Client: The target is the KEOPS complex Pcc1-like subunit from the TACK group.

Target sequence: MGDLKSKCSATIKLEFSSSRYAKIFFDALKPETESPATPRSNVRISQIDSLLILSFEASDTTALRASLNSYLSWLHLLNDIQSLLDASNQKNTAIKD

Starting antibody Fv: VH: EVQLVQSGAEVKKPGASVKVSCKASGYTSSLNLIHWVRQAPGQGLEWIGYILLFLGVTTYARKFQGRVTMTADTSTSTVYMELSSLRSEDTAVYYCARNNRGSPYTMAYWGQGTLVTVSS VL: DVQVTQSPSSLSASVGDRVTITCRSSQSVEYFFVFNFFSWYLHKPGKAPQLLIYEASNRASGVPDRFSGSGSGTDFTLTISSLQPEDFATYYCQQVRYLPLTFGQGTKVEIK

The predicted pose of the binder on its target:
């Protein structure tokens, strides 16, 4: 009776305007996913072209919520700078391909 | 053990420029923002902008747009803030501040401040 | 720009008193119904500002338990449960939901 804990999970998918931007944010976020704050949760990140996928697993909803919250501040930053990144890319007409 | 050390006090004439440095040491993370904040005599704190170090992306408050430039030298872990066309109302203590892990807009670590005086 | 109005502008209190400082943001700083992008700082003359509270209610590292933050949306409160002699300072709130990041005008706390 009650011999296994339920696992909670969540997935966040982030679509970028290019695979270059997705790669930049993948590289910034991946080290953070490799140093979990608690053994009650796990975060994995993967990139497919211009898509980033963050997969969250936790032993309970409290741990899952804490894990998600730590990444929402990063999403807020991404929103703030996304238009700046697009404008900078447009000004650089020397980028080939 | 994050530490931010700023360059020394400066005295400037109106119309000149000033460049303040902020050298970071200790903690390294994938998300490194250096914010700049100033306080004029008798005034509150005023946010100037930030630089996101690994991308070199800068964001400035509209009030400073066109007069402020933030740059970084990643090899020395030093950020610079340059303010041009100085006026007497730019007299202030200028602080650099760094986020803590996981909270990009939280100014958790502060430099000691740099007094910039603009007088004729 | 989001305006942040801080109250009171100054106050005097005795050691051991409970002190409250309030801030109102002209726009909600709530994000995803779970975050409130709102911070509190302490600033003493001749020293750098010190972070006290982030995300409305989280104490920064090394901040004593007597400091607590509360509120959501537009209304935020900093409480000092038992004022100590080292707590005389100017306190600033800050919204960090919208650029530019804006501070309240400050509350000077004097201890008598």
């Amino acid at each position: 009776m009650g011999d296994l804990k339920s696992k909670c999970s969540a997935t966040i998918k982030l679509e970028f305007s290019s695979s270059r931007y997705a790669k930049i944010f993948f590289d910034a976020l991946k080290p953070e996913t490799e140093s979990p704050a608690t053994p009650r949760s796990n975060v994995r990140i993967s990139q497919i072209d211009s898509l980033l996928i963050l997969s969250f697993e936790a032993s309970d909803t409290t741990a899952l919520r804490a894990s998600l919250n730590s990444y929402l501040s990063w999403l807020h930053l991404l929103n703030d700078i996304q238009s700046l990144l697009d404008a900078s890319n447009q000004k650089n007409t020397a980028i080939k391909d | 053990e994050v530490q931010l050390v700023q360059s020394g006090a400066e005295v400037k004439k109106p119309g000149a420029s000033v460049k303040v440095s902020c050298k970071a040491s200790g903690y390294t993370s994938s998300l490194n923002l250096i914010h700049w904040v100033r306080q004029a005599p008798g005034q509150g704190l005023e946010w100037i902008g930030y630089i996101l170090l690994f991308l070199g992306v800068t964001t400035y408050a509209r009030k400073f747009q066109g007069r402020v430039t933030m740059t970084a030298d990643t090899s020395t872990s030093t950020v610079y803030m340059e303010l041009s066309s100085l006026r007497s109302e730019d007299t202030a203590v200028y602080y650099c501040a760094r986020n803590n892990r996981g909270s990009p807009y939280t100014m958790a670590y502060w430099g000691q401040g740099t007094l910039v005086t603009v007088s004729s | 720009d989001v305006q942040v109005t801080q109250s009171p502008s100054s106050l005097s209190a005795s050691v051991g008193d409970r002190v409250t400082i309030t801030c109102r943001s002209s726009q909600s700083v709530e994000y995803f119904f779970v975050f409130n992008f709102f911070s509190w700082y302490l600033h003493k003359p001749g020293k750098a500002p010190q972070l006290l509270i982030y995300e409305a209610s989280n104490r920064a590292s090394g901040v004593p338990d007597r400091f607590s933050g509360s509120g959501s949306g537009t209304d935020f409160t900093l409480t000092i449960s038992s004022l100590q002699p080292e707590d005389f300072a100017t306190y600033y709130c800050q919204q960090v939901r919208y650029l530019p990041l804006t501070f309240g005008q400050g509350t000077k706390v004097e201890i008598k």

Consultant: All structures and outcomes here are computed predictions, with no experimental check.

Client: Numbering sequentially along the binder's heavy chain (HC) and light chain (LC), what does LC E55->Y do in the first round?

Consultant: It makes no appreciable predicted difference, so the parent sequence, the best design so far, stays. In CDR-L2, glutamate and tyrosine each hydrogen-bond to target S73, suggesting that this contact needs no negative charge.

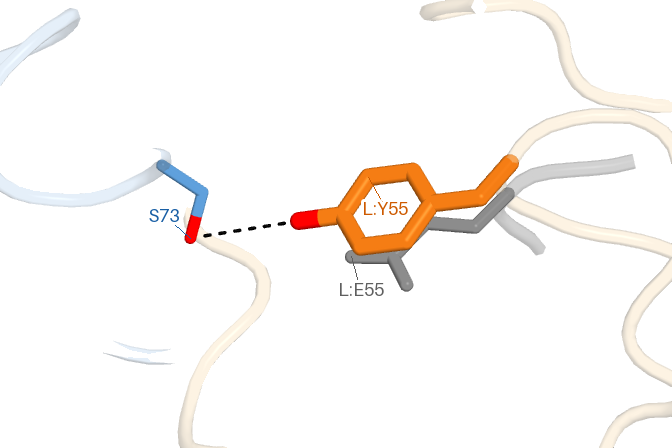
LC E55->Y is shown by target S73, with the old side chain gray, the new one orange and the target blue. These views use one predicted model apiece and draw its polar contacts as dashes; a bond that most other predictions lack is treated as absent in the text.

Client: What about HC L55->G/V57->A?

Consultant: That is a predicted loss, and the pair is dropped. In the parent's CDR-H2, HC L55 rests on target I24, and HC V57 on target I81 and L85. The variant cannot be placed reliably, so its contacts are unknown. Stripping hydrophobic bulk from this helical patch is a plausible cause, though neither substitution is tested alone.

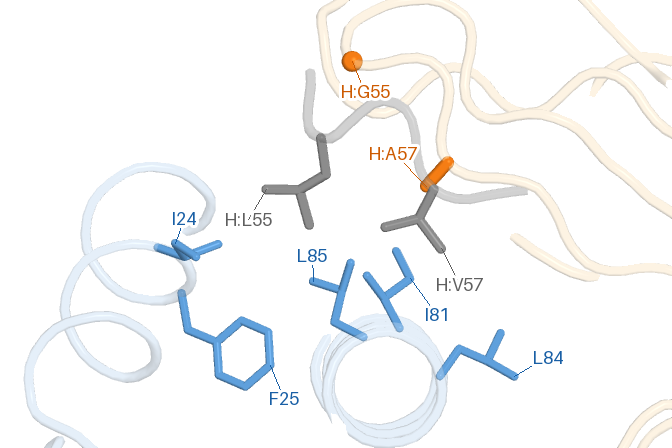
HC L55->G/V57->A is shown with target I24, F25, I81, L84 and L85.

Client: And LC F32->L?

Consultant: The prediction is level, and phenylalanine stays. Either side chain at this CDR-L1 position lies against target L72, so an aromatic ring seems unnecessary for that contact.

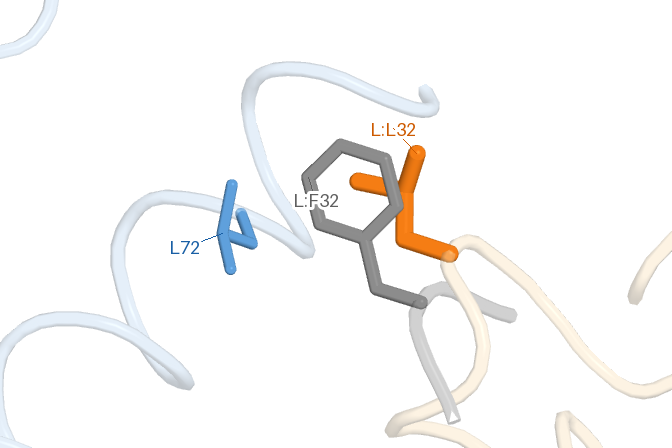
LC F32->L appears beside target L72.

Client: How does HC S30->P fare?

Consultant: About the same as the parent sequence, which is retained. In CDR-H1, serine grazes target A28, while proline grazes target I24. HC V57 also comes off target I81, at no evident cost.

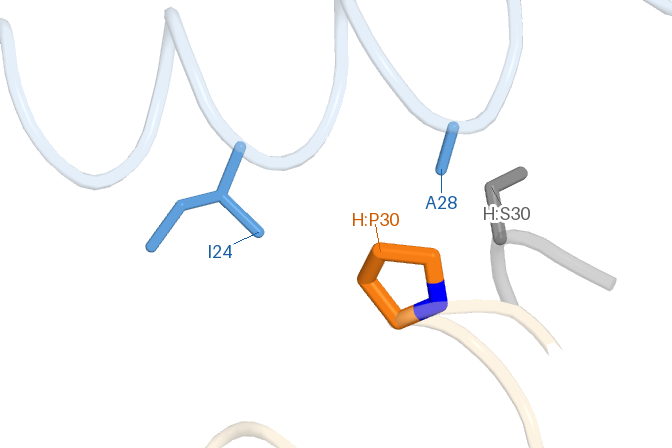
HC S30->P is shown near target I24 and A28, with the old binder overlaid on the new pose.

Client: What happens with LC L99->V?

Consultant: Neither gain nor loss is predicted, so it is not kept. The CDR-L3 leucine touches target D80, whereas the shorter valine has no stable contact. A hydrocarbon against a charged aspartate probably contributes little to begin with.

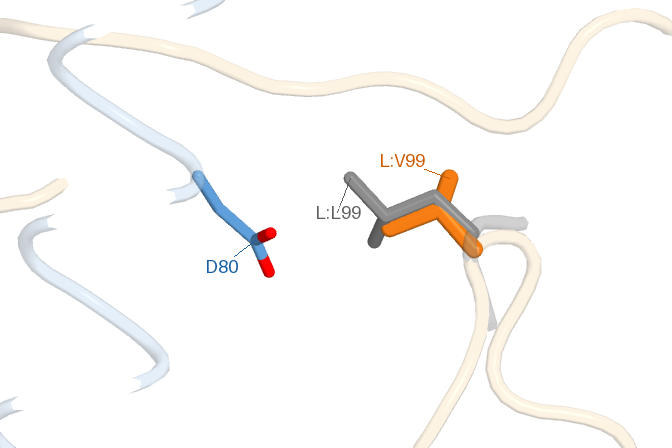
LC L99->V is drawn with target D80.

Client: And LC L99->S at the same position?

Consultant: This round is also neutral, and leucine remains. Serine likewise gives up target D80. Elsewhere, the HC G102 backbone gains hydrogen bonds to target S73 and W74, while LC E55 loses its bond to target S73. With both replacements tolerated, the leucine looks dispensable.

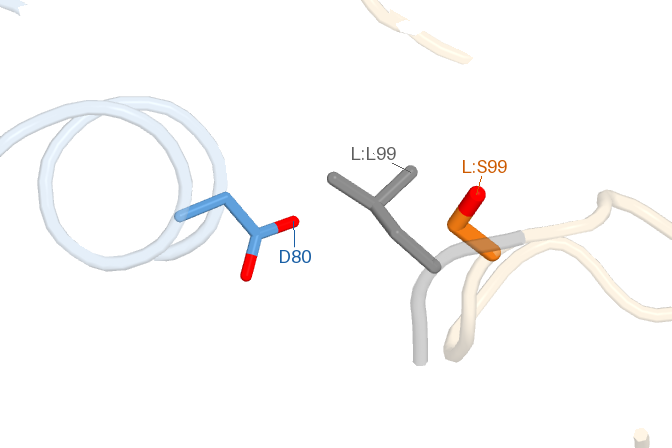
LC L99->S is drawn with target D80.

Client: What does LC F37->R do?

Consultant: It brings a large predicted gain and enters the parent sequence. Phenylalanine in CDR-L1 lies against target S73 and H76. Arginine keeps that packing and adds hydrogen bonds to target N69, S73 and H76. Its long stem and hydrogen-donating tip appear to suit this polar stretch of helix better than a nonpolar ring. Nearby, LC V34 and F35 pick up contacts with target R65.

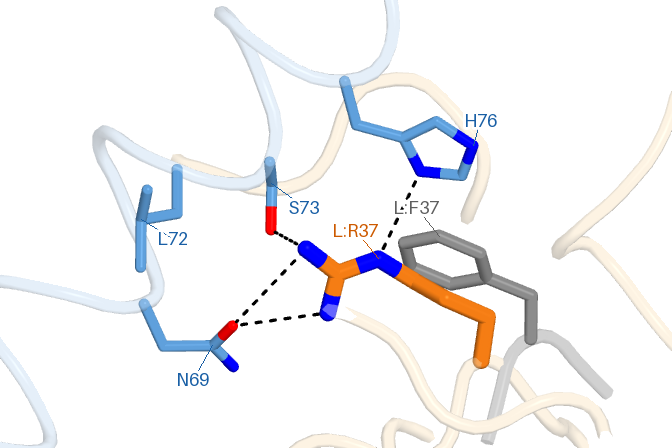
LC F37->R is shown among target N69, L72, S73 and H76.

Client: How about HC N32->S/L52->F?

Consultant: A gain is predicted, and both substitutions carry forward. HC position 32, in CDR-H1, has no lasting target contact before or after. In CDR-H2, leucine reaches only target L77, while phenylalanine spans target W74, L77 and I81. Fuller coverage of that hydrophobic surface is a reasonable explanation, but the serine could contribute indirectly, and the two are not separated.

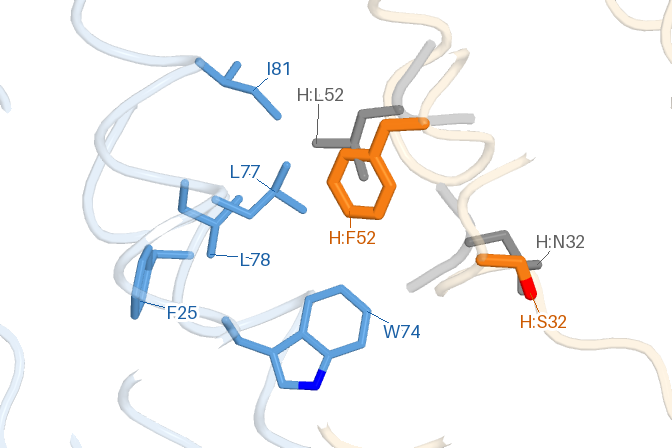
HC N32->S/L52->F appears with target F25, W74, L77, L78 and I81.

Client: What comes of LC R97->S?

Consultant: The parent sequence takes it on, with a predicted gain. The CDR-L3 arginine makes a backbone hydrogen bond to target H76, which serine only brushes, so local contacts do not explain the result. The benefit may lie in shifts elsewhere: HC S30 bonds to the backbone of target A28, HC N99 meets target W74, and HC F52 trades target W74 and L77 for L78.

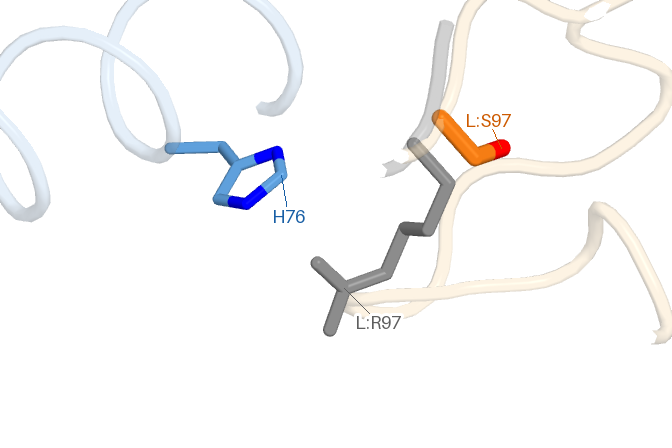
LC R97->S is shown next to target H76.

Client: And HC G102->R?

Consultant: The prediction is essentially unchanged, so glycine stays. This CDR-H3 position hydrogen-bonds to target S70 through its backbone, which either residue can supply. The arginine side chain adds no contact.

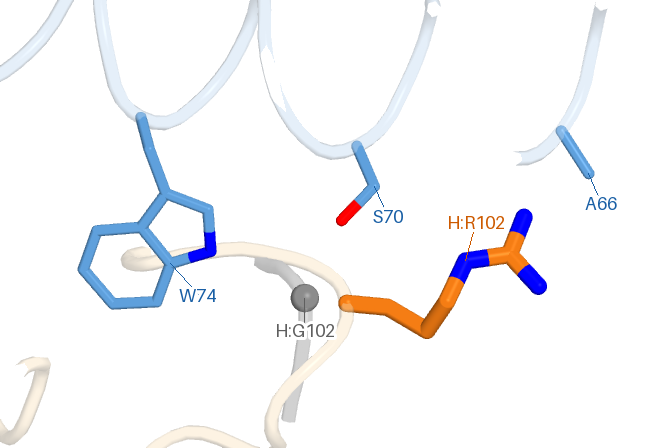
HC G102->R is drawn with target A66, S70 and W74.

Client: What is the outcome for HC L31->P?

Consultant: A large predicted loss, and it is discarded. The CDR-H1 leucine nestles among target A28, L29, E32 and W74, bridging two helical segments. Proline loses target L29 while keeping the others, and the neighbouring HC S30 loses its hydrogen bond. Shorter reach and a more constrained backbone may both contribute.

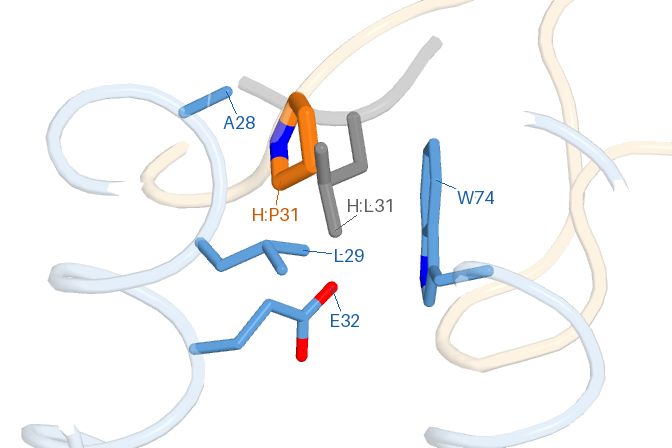
HC L31->P is shown against target A28, L29, E32 and W74.

Client: What if LC R37->F restores the starting residue?

Consultant: The predicted loss is large, so arginine stays. In the current parent it hydrogen-bonds to target H76, whereas phenylalanine only leans on target S73 and H76. Arginine is now favored in two sequence backgrounds, which supports the idea that this site needs a polar partner.

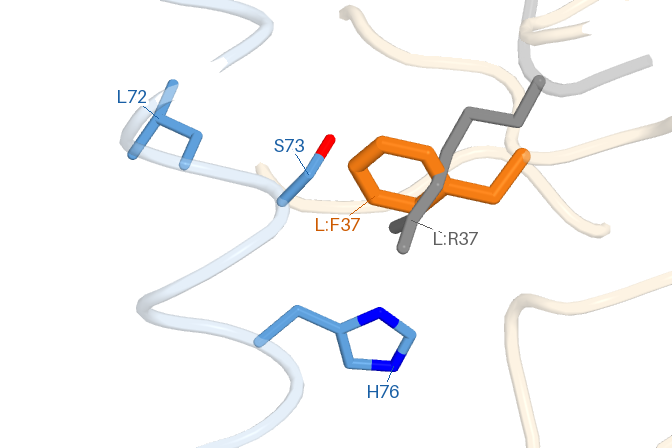
LC R37->F appears with target L72, S73 and H76.

Client: How does LC F35->H compare?

Consultant: It comes out as a predicted loss and is left behind. The CDR-L1 phenylalanine skims target R65 and N69, and the smaller, more polar histidine holds no steady contact. Such light contacts offer only a weak explanation.

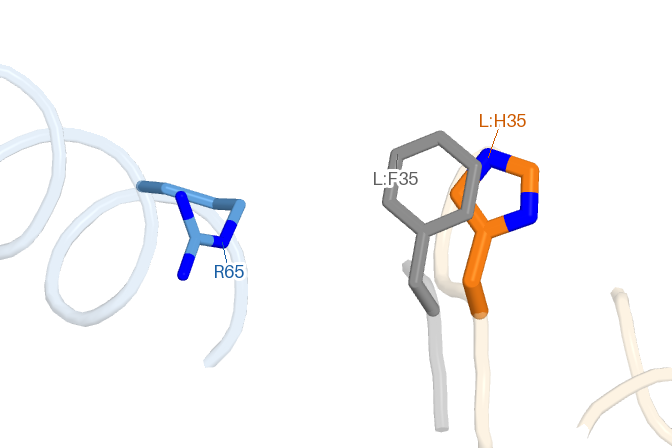
LC F35->H is shown near target R65.

Client: What about HC L31->V/P104->I?

Consultant: This round gives a large predicted loss, and neither is kept. Valine holds target A28 and W74 but lets go of L29 and E32. In CDR-H3, isoleucine preserves proline's packing on target S73, W74 and L77, and adds a backbone hydrogen bond to S73. The missing target L29 contact echoes HC L31->P, making the shorter side chain a suspect. However, removing proline could also loosen CDR-H3, so the blame cannot be assigned.

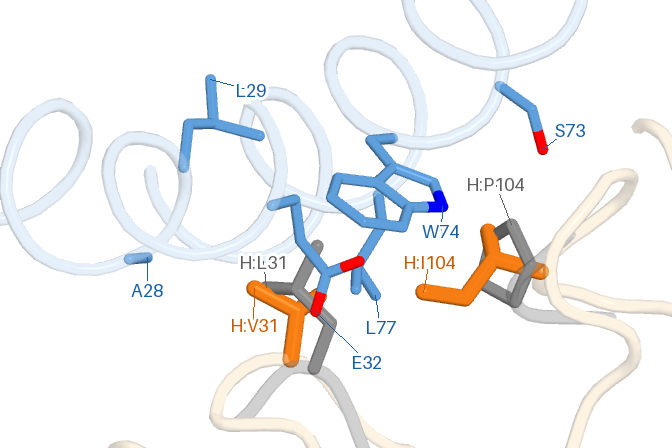
HC L31->V/P104->I is drawn with target A28, L29, E32, S73, W74 and L77.

Client: And LC V34->L?

Consultant: A loss is predicted, leaving valine in place. Both residues sit against target N69 and L72 from CDR-L1, so those contacts give no clear reason. The more compact valine may simply fit the loop better.

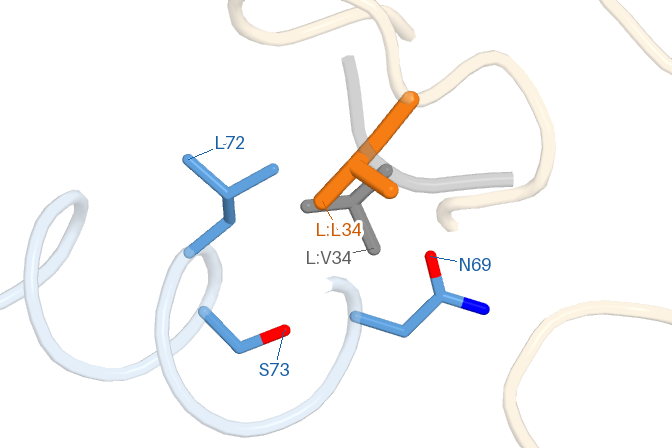
LC V34->L appears beside target N69, L72 and S73.

Client: What does HC F54->L/LC F32->L do?

Consultant: It is predicted to be on a par with the parent sequence, which stands. HC position 54, in CDR-H2, moves from target D27 and A28 to I24 and F25. LC position 32 keeps target H76 but loses L75. Leucine seems an adequate hydrophobic stand-in. The HC S30 hydrogen bond disappears here too, so its absence alone is unlikely to explain the earlier losses.

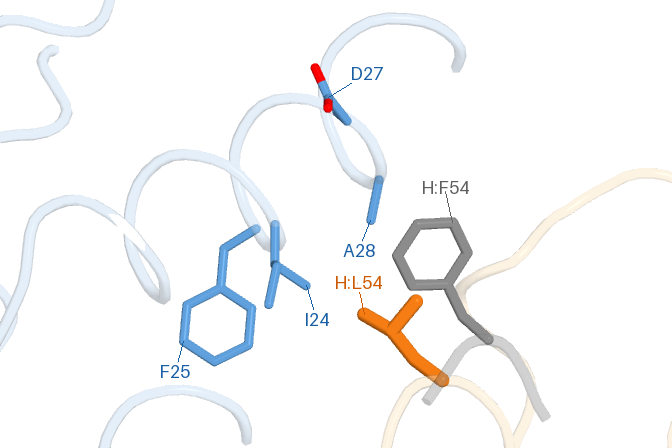
HC F54->L is shown with target I24, F25, D27 and A28.

Client: Which design ranks best overall?

Consultant: The one carrying HC N32->S/L52->F and LC F37->R/R97->S. It shows a large predicted gain over the start, and its interface is modelled with confidence.

Final sequence: VH: EVQLVQSGAEVKKPGASVKVSCKASGYTSSLSLIHWVRQAPGQGLEWIGYIFLFLGVTTYARKFQGRVTMTADTSTSTVYMELSSLRSEDTAVYYCARNNRGSPYTMAYWGQGTLVTVSS VL: DVQVTQSPSSLSASVGDRVTITCRSSQSVEYFFVFNRFSWYLHKPGKAPQLLIYEASNRASGVPDRFSGSGSGTDFTLTISSLQPEDFATYYCQQVSYLPLTFGQGTKVEIK

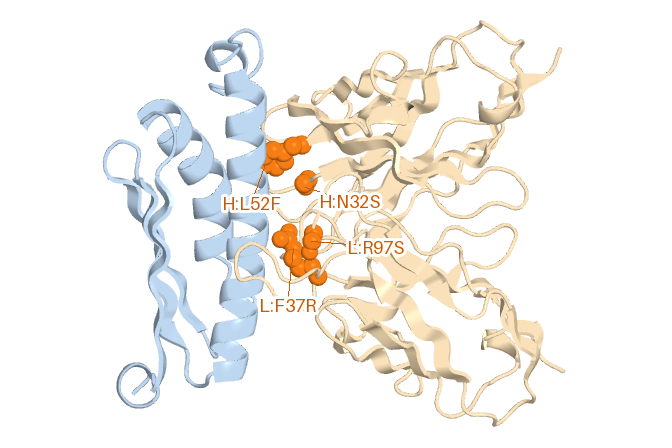
The whole final complex is shown with the target pale blue, the binder pale orange and the side chains that differ from the start as orange spheres.

Client: So what does this target want from a binder?

Consultant: The predictions favor a hydrogen-bonding side chain facing the polar surface around target H76, with arginine at LC 37 the clearest preference. They also favor hydrophobic coverage of the adjoining helical surface. That means leucine at HC 31 reaching target L29 and W74 and, on evidence from paired substitutions, phenylalanine at HC 52 against target L78 and I81, with enough bulk at HC 55 and 57 to cover target I24, I81 and L85.

In the best model, HC P104 also covers target S73, W74 and L77, and HC R101 forms a salt bridge with target E32, though neither is varied alone. Valine at LC 34, phenylalanine at LC 35 and serine at LC 97 are preferred for less obvious reasons, while LC 32, 55 and 99 and HC 30 and 102 tolerate the alternatives tried.

The predictions argue against phenylalanine at LC 37, proline or probably any shorter residue at HC 31, and trimming HC 55 and 57 together.